# Editing a minibinder against PAI 1

How can a small helical protein grip a surface that mixes charged side chains, exposed backbone and small nonpolar patches? Each polar group it buries gives up water and needs a replacement partner. That is the problem facing a 74-residue minibinder against protease synthase and sporulation negative regulatory protein PAI 1 from Pediococcus. All structures and outcomes here are computed predictions about the interface, not measurements.

Target sequence: MTIEVQPIRERDLANLRRISIETFGATFGPYNAEADLQQHYQRAYNVDQLRQELLNPESQFFFAKIDDEIAGYLKTNVGDAQSEPMGAQVLEVERIYVRPSFQRRGVGTCLIKQAEQLAYAAHKTQIWLGVWENNKKAQHFYQMQGFKQVGDHRFQLGKSEQRDLILMKPVNNISEG

Starting binder: MTPAQKMLKSYLEYILELLIDFLKEQGADIKPEDLAEFKKLADEVFQAHKRGEDTDEARRRLRDFIMEIYEKYR

Predicted starting complex, target first:
Amino acid sequence: MTIEVQPIRERDLANLRRISIETFGATFGPYNAEADLQQHYQRAYNVDQLRQELLNPESQFFFAKIDDEIAGYLKTNVGDAQSEPMGAQVLEVERIYVRPSFQRRGVGTCLIKQAEQLAYAAHKTQIWLGVWENNKKAQHFYQMQGFKQVGDHRFQLGKSEQRDLILMKPVNNISEG
Amino acid sequence: MTPAQKMLKSYLEYILELLIDFLKEQGADIKPEDLAEFKKLADEVFQAHKRGEDTDEARRRLRDFIMEIYEKYR
């Protein structure tokens, strides 16, 4: 019952695409037209796009696995890869997801710890993320992880305008070696 | 090396492996001059980190080189 966090490789691109679509659909599917969702998937989660992101040294992707099953995934960004111009002193958690059957087993906390280790290694002082205003479960989880709201931004999903909250937490000394 | 330095070095090696895997999928081997340039640019990322500096500029230069190769072979 050990959670393993592993870098995603070229051979994992199909699985990365599948979990990316699952993640977005689970969060935004009930509130958006299917055509808008499919347009987003074709643009953001096609294999060539994901490969380019995987090759970008400003971004990192990880699976969290339990017993060789993919339990969740993480995408982090620094520098120009960030989805918003939050500056040079921060690391973005752009994508973090725990599959429903693996929830409440510490996977989300483990992925946040991975992001903290990456931020420390990159000499960043803070971690930031965007969370949809209607995703109350995720907001609560991030608050329990020490994130605080510092702003918001709007974005388009097809014809719909959506609002994300911008949350931030400091990078502390990593107590595990 | 510190744990952070080891993590960064492993990550830079991993990125090279990804690039080599991509080229293999395109029926190509990495050219010696491209491998040398990758190693030079990756070392610049590592050395900036080792000096306690922000690595964003060095990562950007490595990214631009990788994308130049990607566009040539895709």

Each variant is made from and compared with the reference, the best design so far, initially the starting binder.

## Glu68Lys

Binder Glu68, in helix 3, has no stable target contact. Is Glu68Lys expected to weaken binding?

Prediction: No, modelled binding looks about the same. Lysine also finds no partner, probably explaining why the charge reversal matters little. The edit is not kept.

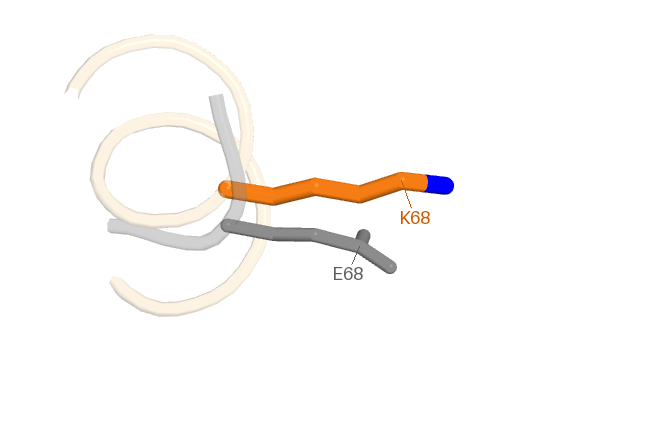
Glu68Lys, with the old side chain gray and the new orange; target residues, otherwise blue, are too distant to appear. Here and below, any dashes link polar atoms that lie close in one sampled model; the text counts only contacts that most of the models share.

## Glu17Gln and Asp56Phe

Binder Glu17 (helix 1) and Asp56 (helix 3) form salt bridges with target Arg9 and Lys124, respectively. How does predicted binding shift, if at all, with Glu17Gln and Asp56Phe?

Prediction: It shifts downward. Phe56 rests against target Gly79 and Asp80, but both bridges disappear, as does binder Asp54's bridge to Lys124. The lost charge pairing probably outweighs the new packing.

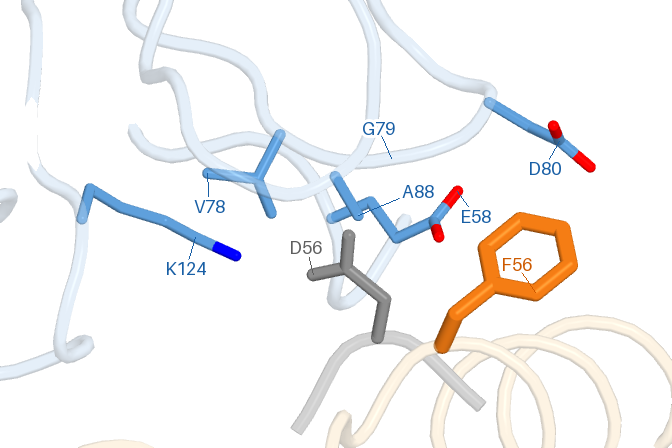
Asp56Phe with target Gly79, Asp80 and Lys124.

## Arg63Pro

Binder Arg63, in helix 3, lies against target Asn56 and Pro57 and pairs with Glu58 and Asp80. Is Arg63Pro harmful or helpful?

Prediction: Very harmful, apparently. The binder can no longer be placed reliably. Proline cannot form salt bridges and may also distort the helix.

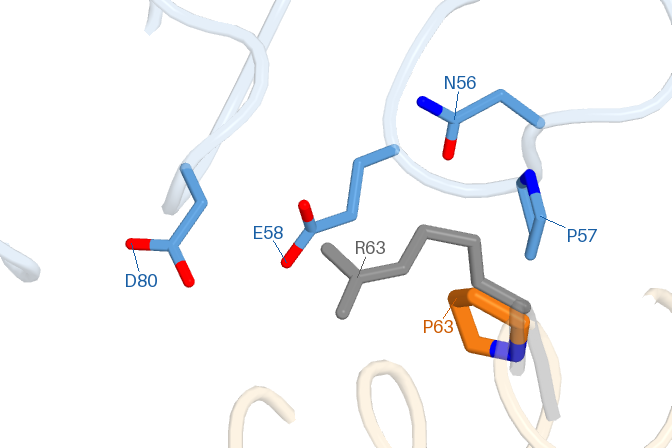
Arg63Pro with target Asn56, Pro57, Glu58 and Asp80.

## His49Arg and Arg63Leu

Binder His49, in helix 2, hydrogen-bonds to target His123 and the Ala121 backbone, while Arg63 bridges target Glu58 and Asp80. Suppose His49Arg and Arg63Leu are swapped in. Would that be an upgrade?

Prediction: No, a large downgrade, with no dependable binding arrangement. Leucine cannot pair with acids and arginine may fit histidine's site poorly; either could be responsible.

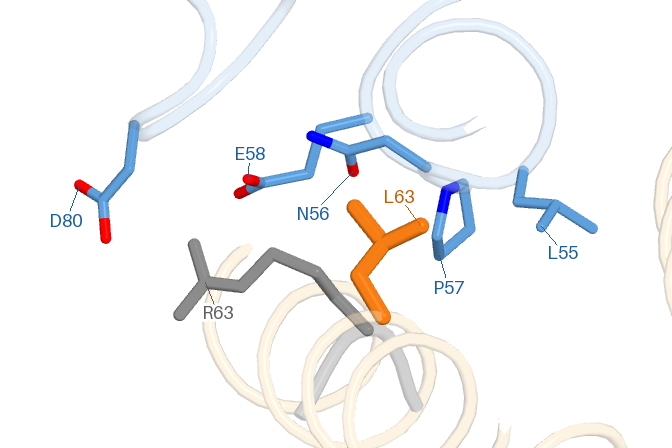
Arg63Leu, overlaid on the reference pose, with target Pro57, Glu58 and Asp80.

## Tyr14Gln and Arg63Leu

Binder Tyr14, in helix 1, covers target Pro7, Ile8 and Arg9 and hydrogen-bonds to the Ile8 backbone. Could Tyr14Gln, with Arg63Leu at the acid-pairing position, give a tighter predicted hold?

Prediction: No, a far looser hold is expected, and the binder's placement is uncertain. Losing the ring may compound the loss of arginine, but their effects cannot be separated.

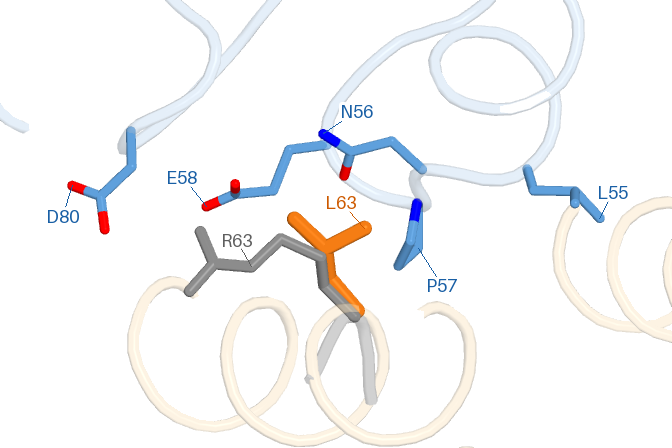
Arg63Leu, superimposed on the reference pose, with target Asn56, Glu58 and Asp80.

## Ala4Leu and Arg60Tyr

Binder Ala4 (helix 1) touches target Ala121, and Arg60 (helix 3) pairs with target Asp80. What is the predicted effect of Ala4Leu with Arg60Tyr?

Prediction: Negative, and strongly so. No convincing complex emerges. Leucine may be too bulky here, or the loss of arginine's charge may be costly.

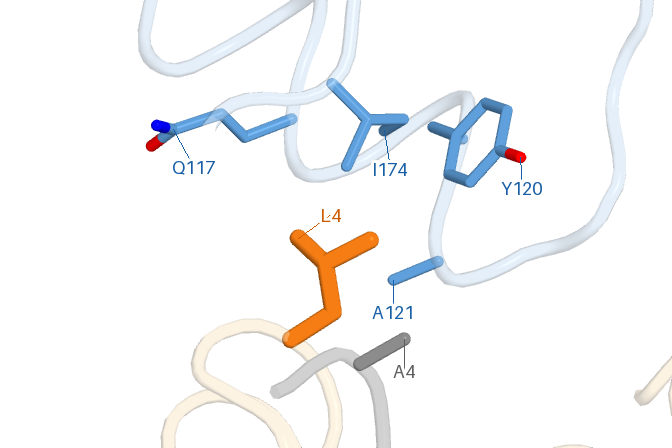
Ala4Leu with target Gln117, Tyr120 and Ala121.

## Met7Ile and Asp54Lys

Binder Met7 (helix 1) rests on target Gln117, and Asp54, in a binder loop, pairs with target Lys124. Are Met7Ile and Asp54Lys expected to weaken binding?

Prediction: Yes, they are. Ile7 touches target Ala121 instead, while Lys54 only grazes target Gln89. Replacing Lys124's acidic partner with a positive charge is a plausible cause, though isoleucine may contribute.

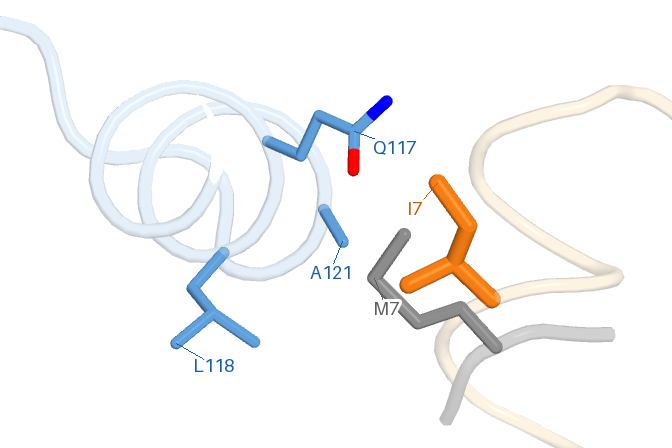
Met7Ile with target Gln117, Leu118 and Ala121.

## Tyr14Phe and Arg63Met

Binder Tyr14 hydrogen-bonds to the target's Ile8 backbone, and Arg63 engages target Glu58 and Asp80. Which way, if any, does modelled binding shift with Tyr14Phe and Arg63Met?

Prediction: Sharply downward, leaving no trustworthy pose. Both replacements roughly preserve shape, suggesting that the hydroxyl, the charge or both matter beyond bulk.

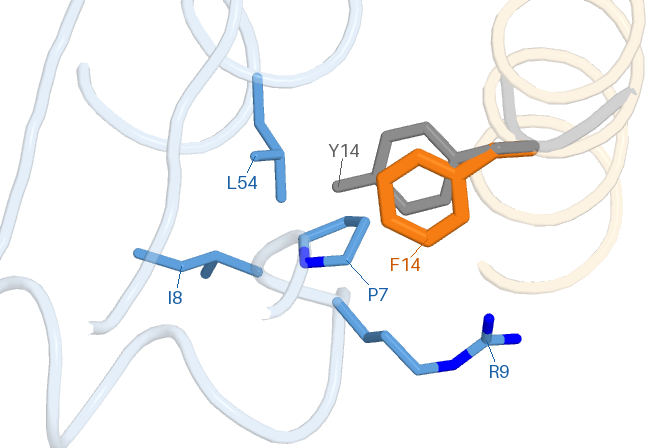
Tyr14Phe, overlaid on the reference pose, with target Pro7, Ile8 and Arg9.

## Leu19Thr

Binder Leu19, in helix 1, only brushes target Leu55. Is Leu19Thr harmful or helpful?

Prediction: Very harmful, apparently, and the binder's position becomes unclear. So slight a contact does not explain this. Leucine may support the binder's own fold, which the smaller, less helix-friendly threonine could unsettle.

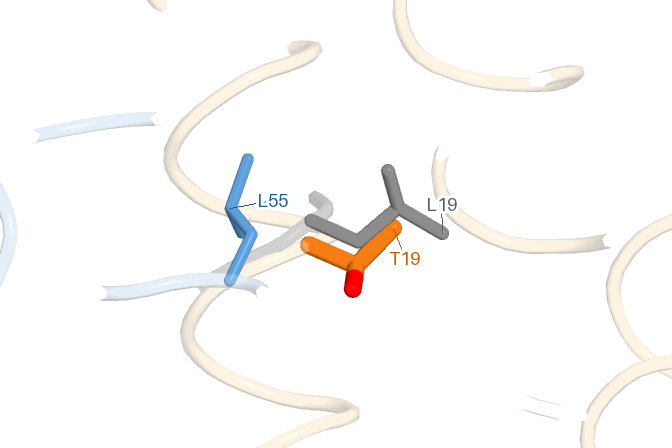
Leu19Thr with target Leu55.

## Glu17Asp and Asp54Pro

Binder Glu17 and Asp54 pair with target Arg9 and Lys124, respectively. Suppose Glu17Asp and Asp54Pro go in. Would that be an upgrade?

Prediction: No, a downgrade. Neither new residue maintains a target contact. Aspartate is probably too short to reach Arg9, and proline has no charge to offer Lys124.

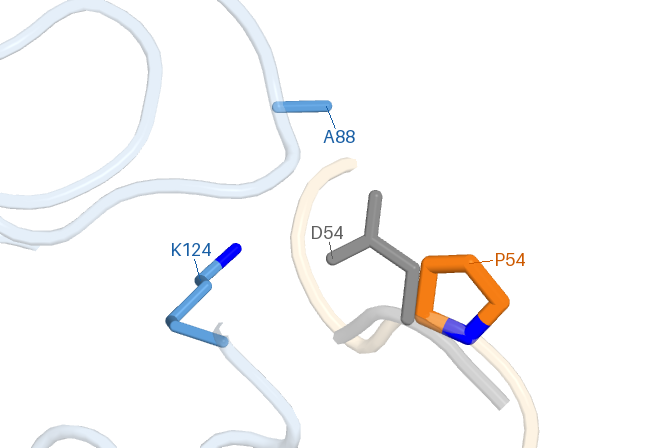
Asp54Pro with target Ala88 and Lys124.

## Tyr11Gln and Ile15Leu

In binder helix 1, Tyr11 touches target Pro57 and Gln60 and hydrogen-bonds to the Pro57 and Ser59 backbone. Ile15 scarcely reaches target Leu54 and Leu55. Could Tyr11Gln with Ile15Leu tighten the predicted hold?

Prediction: Yes, a tighter hold is expected, and this variant becomes the reference. Gln11 keeps only the Gln60 contact, while Leu15 settles against target Leu55 and Pro57. Better nonpolar packing may outweigh the lost hydrogen bonds, though neither edit is tested alone.

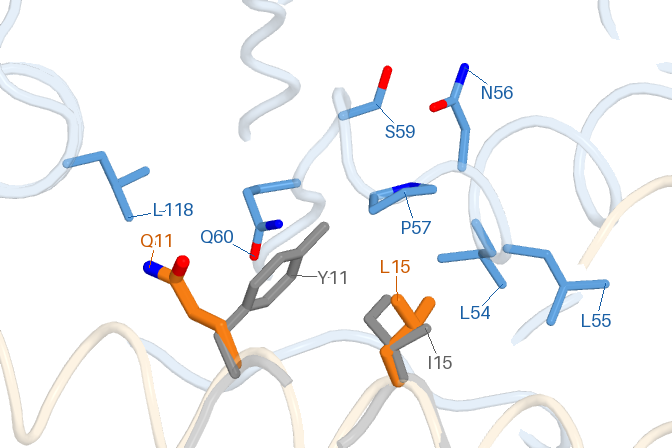
Tyr11Gln and Ile15Leu with target Leu55, Pro57, Ser59 and Gln60.

## Arg59Leu and Met67Thr

In binder helix 3, Arg59 hydrogen-bonds to the target's Pro57 backbone, and Met67 touches target Leu55. What is the predicted effect of Arg59Leu with Met67Thr?

Prediction: Neutral. Leu59 lies against Pro57, and Thr67 has no lasting contact. Packing gained elsewhere may offset lost polar links to target Asp48 and His123. Neither edit is kept.

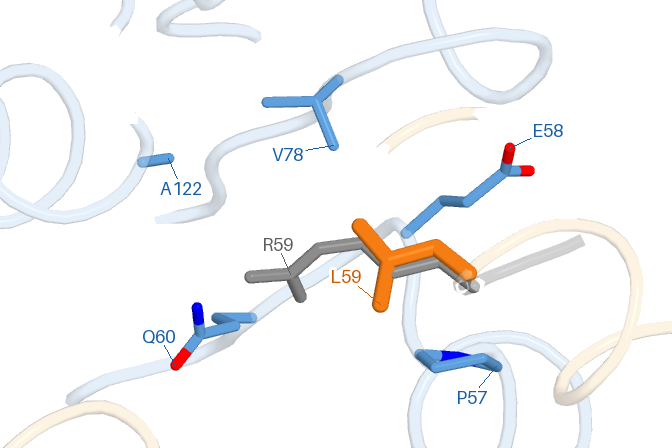
Arg59Leu with target Pro57, Glu58 and Gln60.

## Ala4Val

In the reference, binder Ala4 touches target Tyr120 and Ala121. Is Ala4Val expected to weaken binding?

Prediction: No, it strengthens modelled binding and is carried forward. Valine keeps both partners and probably fills the space better, although binder Gln11 loses its contact with target Gln60. The earlier leucine may have been too large, but its companion edit prevents a firm conclusion.

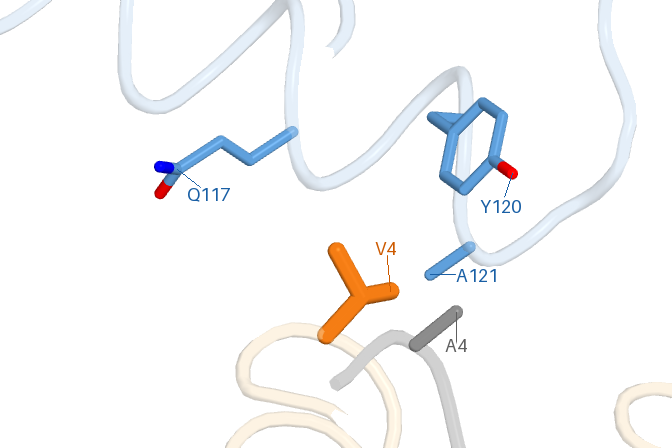
Ala4Val with target Gln117, Tyr120 and Ala121.

## Asp56Glu and Arg59Tyr

Binder Asp56 pairs with target Lys124, and Arg59 bonds to the target's Pro57 backbone. How does predicted binding shift, if at all, with Asp56Glu and Arg59Tyr?

Prediction: It shifts far downward. Glu56 meets target Ala88 and Tyr59 covers target Pro57 and Glu58, but Lys124 loses its bridges to binder positions 54 and 56. The longer acid may be misaligned, or the tyrosine may disturb the region.

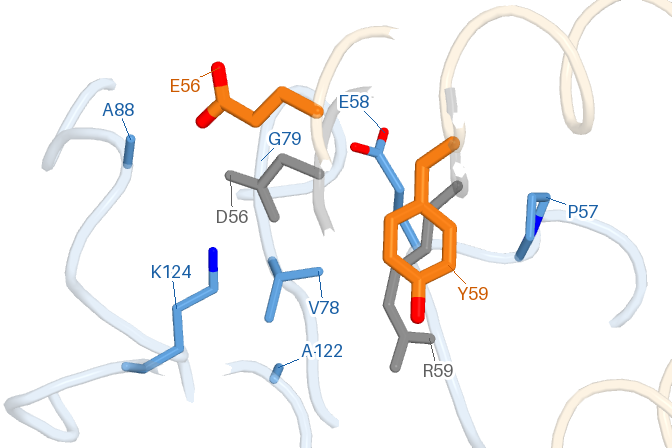
Arg59Tyr and Asp56Glu with target Pro57, Glu58, Ala88 and Lys124.

## Glu53Ser

Glu53, in a binder loop, makes only glancing contact with target His123. Is Glu53Ser harmful or helpful?

Prediction: Neither, apparently. Serine's contact is just as faint, suggesting that this side chain contributes little. The reference stands.

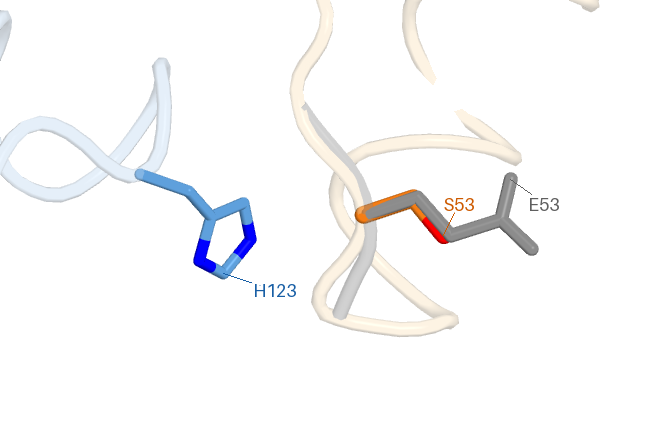
Glu53Ser with target His123.

## Tyr14His and Leu15His

Binder Tyr14 now lies against target Pro7 and Arg9, and Leu15 against target Leu55 and Pro57. Suppose Tyr14His and Leu15His are swapped in. Would that be an upgrade?

Prediction: Yes, an upgrade, and both edits enter the reference. His14 keeps its neighbours and hydrogen-bonds to the target's Ile8 backbone. His15 touches Pro57 and hydrogen-bonds to target Gln60 and the backbone of Leu55 and Ser59. Compact polar rings probably suit this exposed backbone, though the credit cannot be divided.

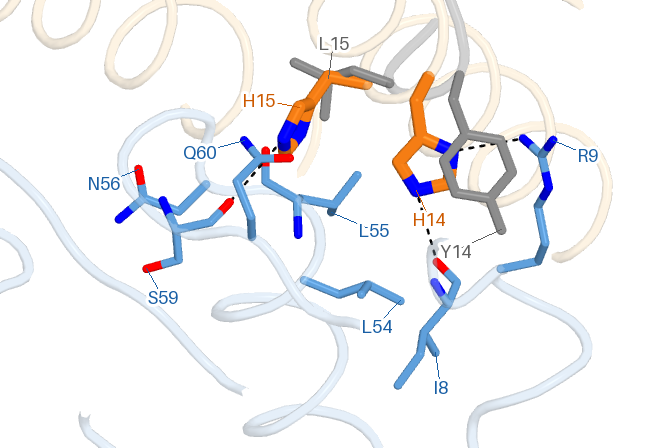
Leu15His and Tyr14His with target Ile8, Arg9, Leu55, Ser59 and Gln60.

## Phe22Glu

Binder Phe22, in helix 1, leans on target Arg51. Could Phe22Glu give a tighter predicted hold?

Prediction: No, a much looser hold is expected. Glu22 forms a salt bridge with Arg51 and touches target Leu55, but also sits against target Glu10. Repulsion and the missing aromatic surface probably outweigh the new bridge.

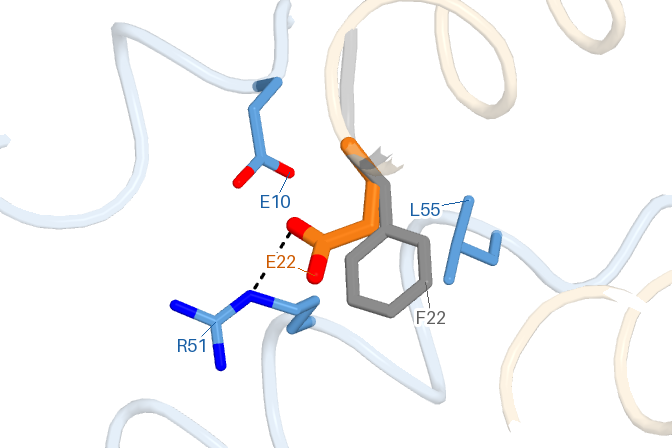
Phe22Glu with target Glu10, Arg51 and Leu55.

## What this target wants from a binder

The best design carries Ala4Val, Tyr11Gln, Tyr14His and Ile15His (by way of leucine), and is predicted to bind far better than the start.

Final binder: MTPVQKMLKSQLEHHLELLIDFLKEQGADIKPEDLAEFKKLADEVFQAHKRGEDTDEARRRLRDFIMEIYEKYR

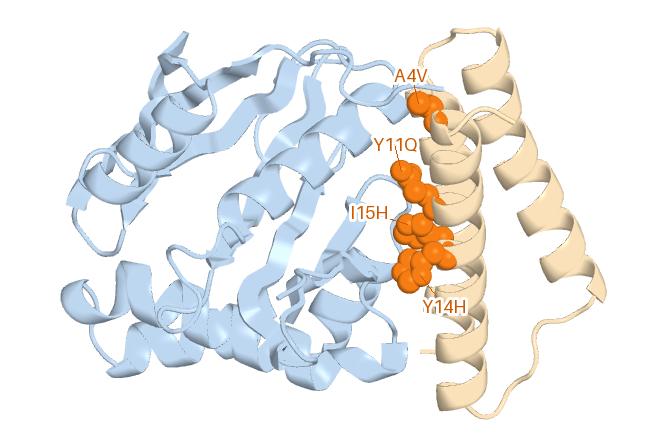
The final complex, with the target pale blue, the binder pale orange and the changed side chains as orange spheres.

On binder helix 1, the predictions favor valine at position 4 against target Tyr120 and Ala121, and histidines at 14 and 15 that combine packing with hydrogen bonds to target backbone. They also favor keeping binder Leu19 and Phe22, and probably Glu17.

Elsewhere, they favor binder Asp54 and Asp56 beside target Lys124, and binder Arg63 between target Glu58 and Asp80, although most of that evidence comes from paired edits. In the final model, binder His49 bonds to target Ala121 and His123, while binder Leu62, Ile66, Met67 and Tyr70 cover the patch around target Leu55 and Pro57.

The predictions argue against proline at binder position 63, an acid at 22 and a small polar residue at 19. They also caution against treating aspartate and glutamate as interchangeable, since a salt bridge needs suitable reach as well as charge.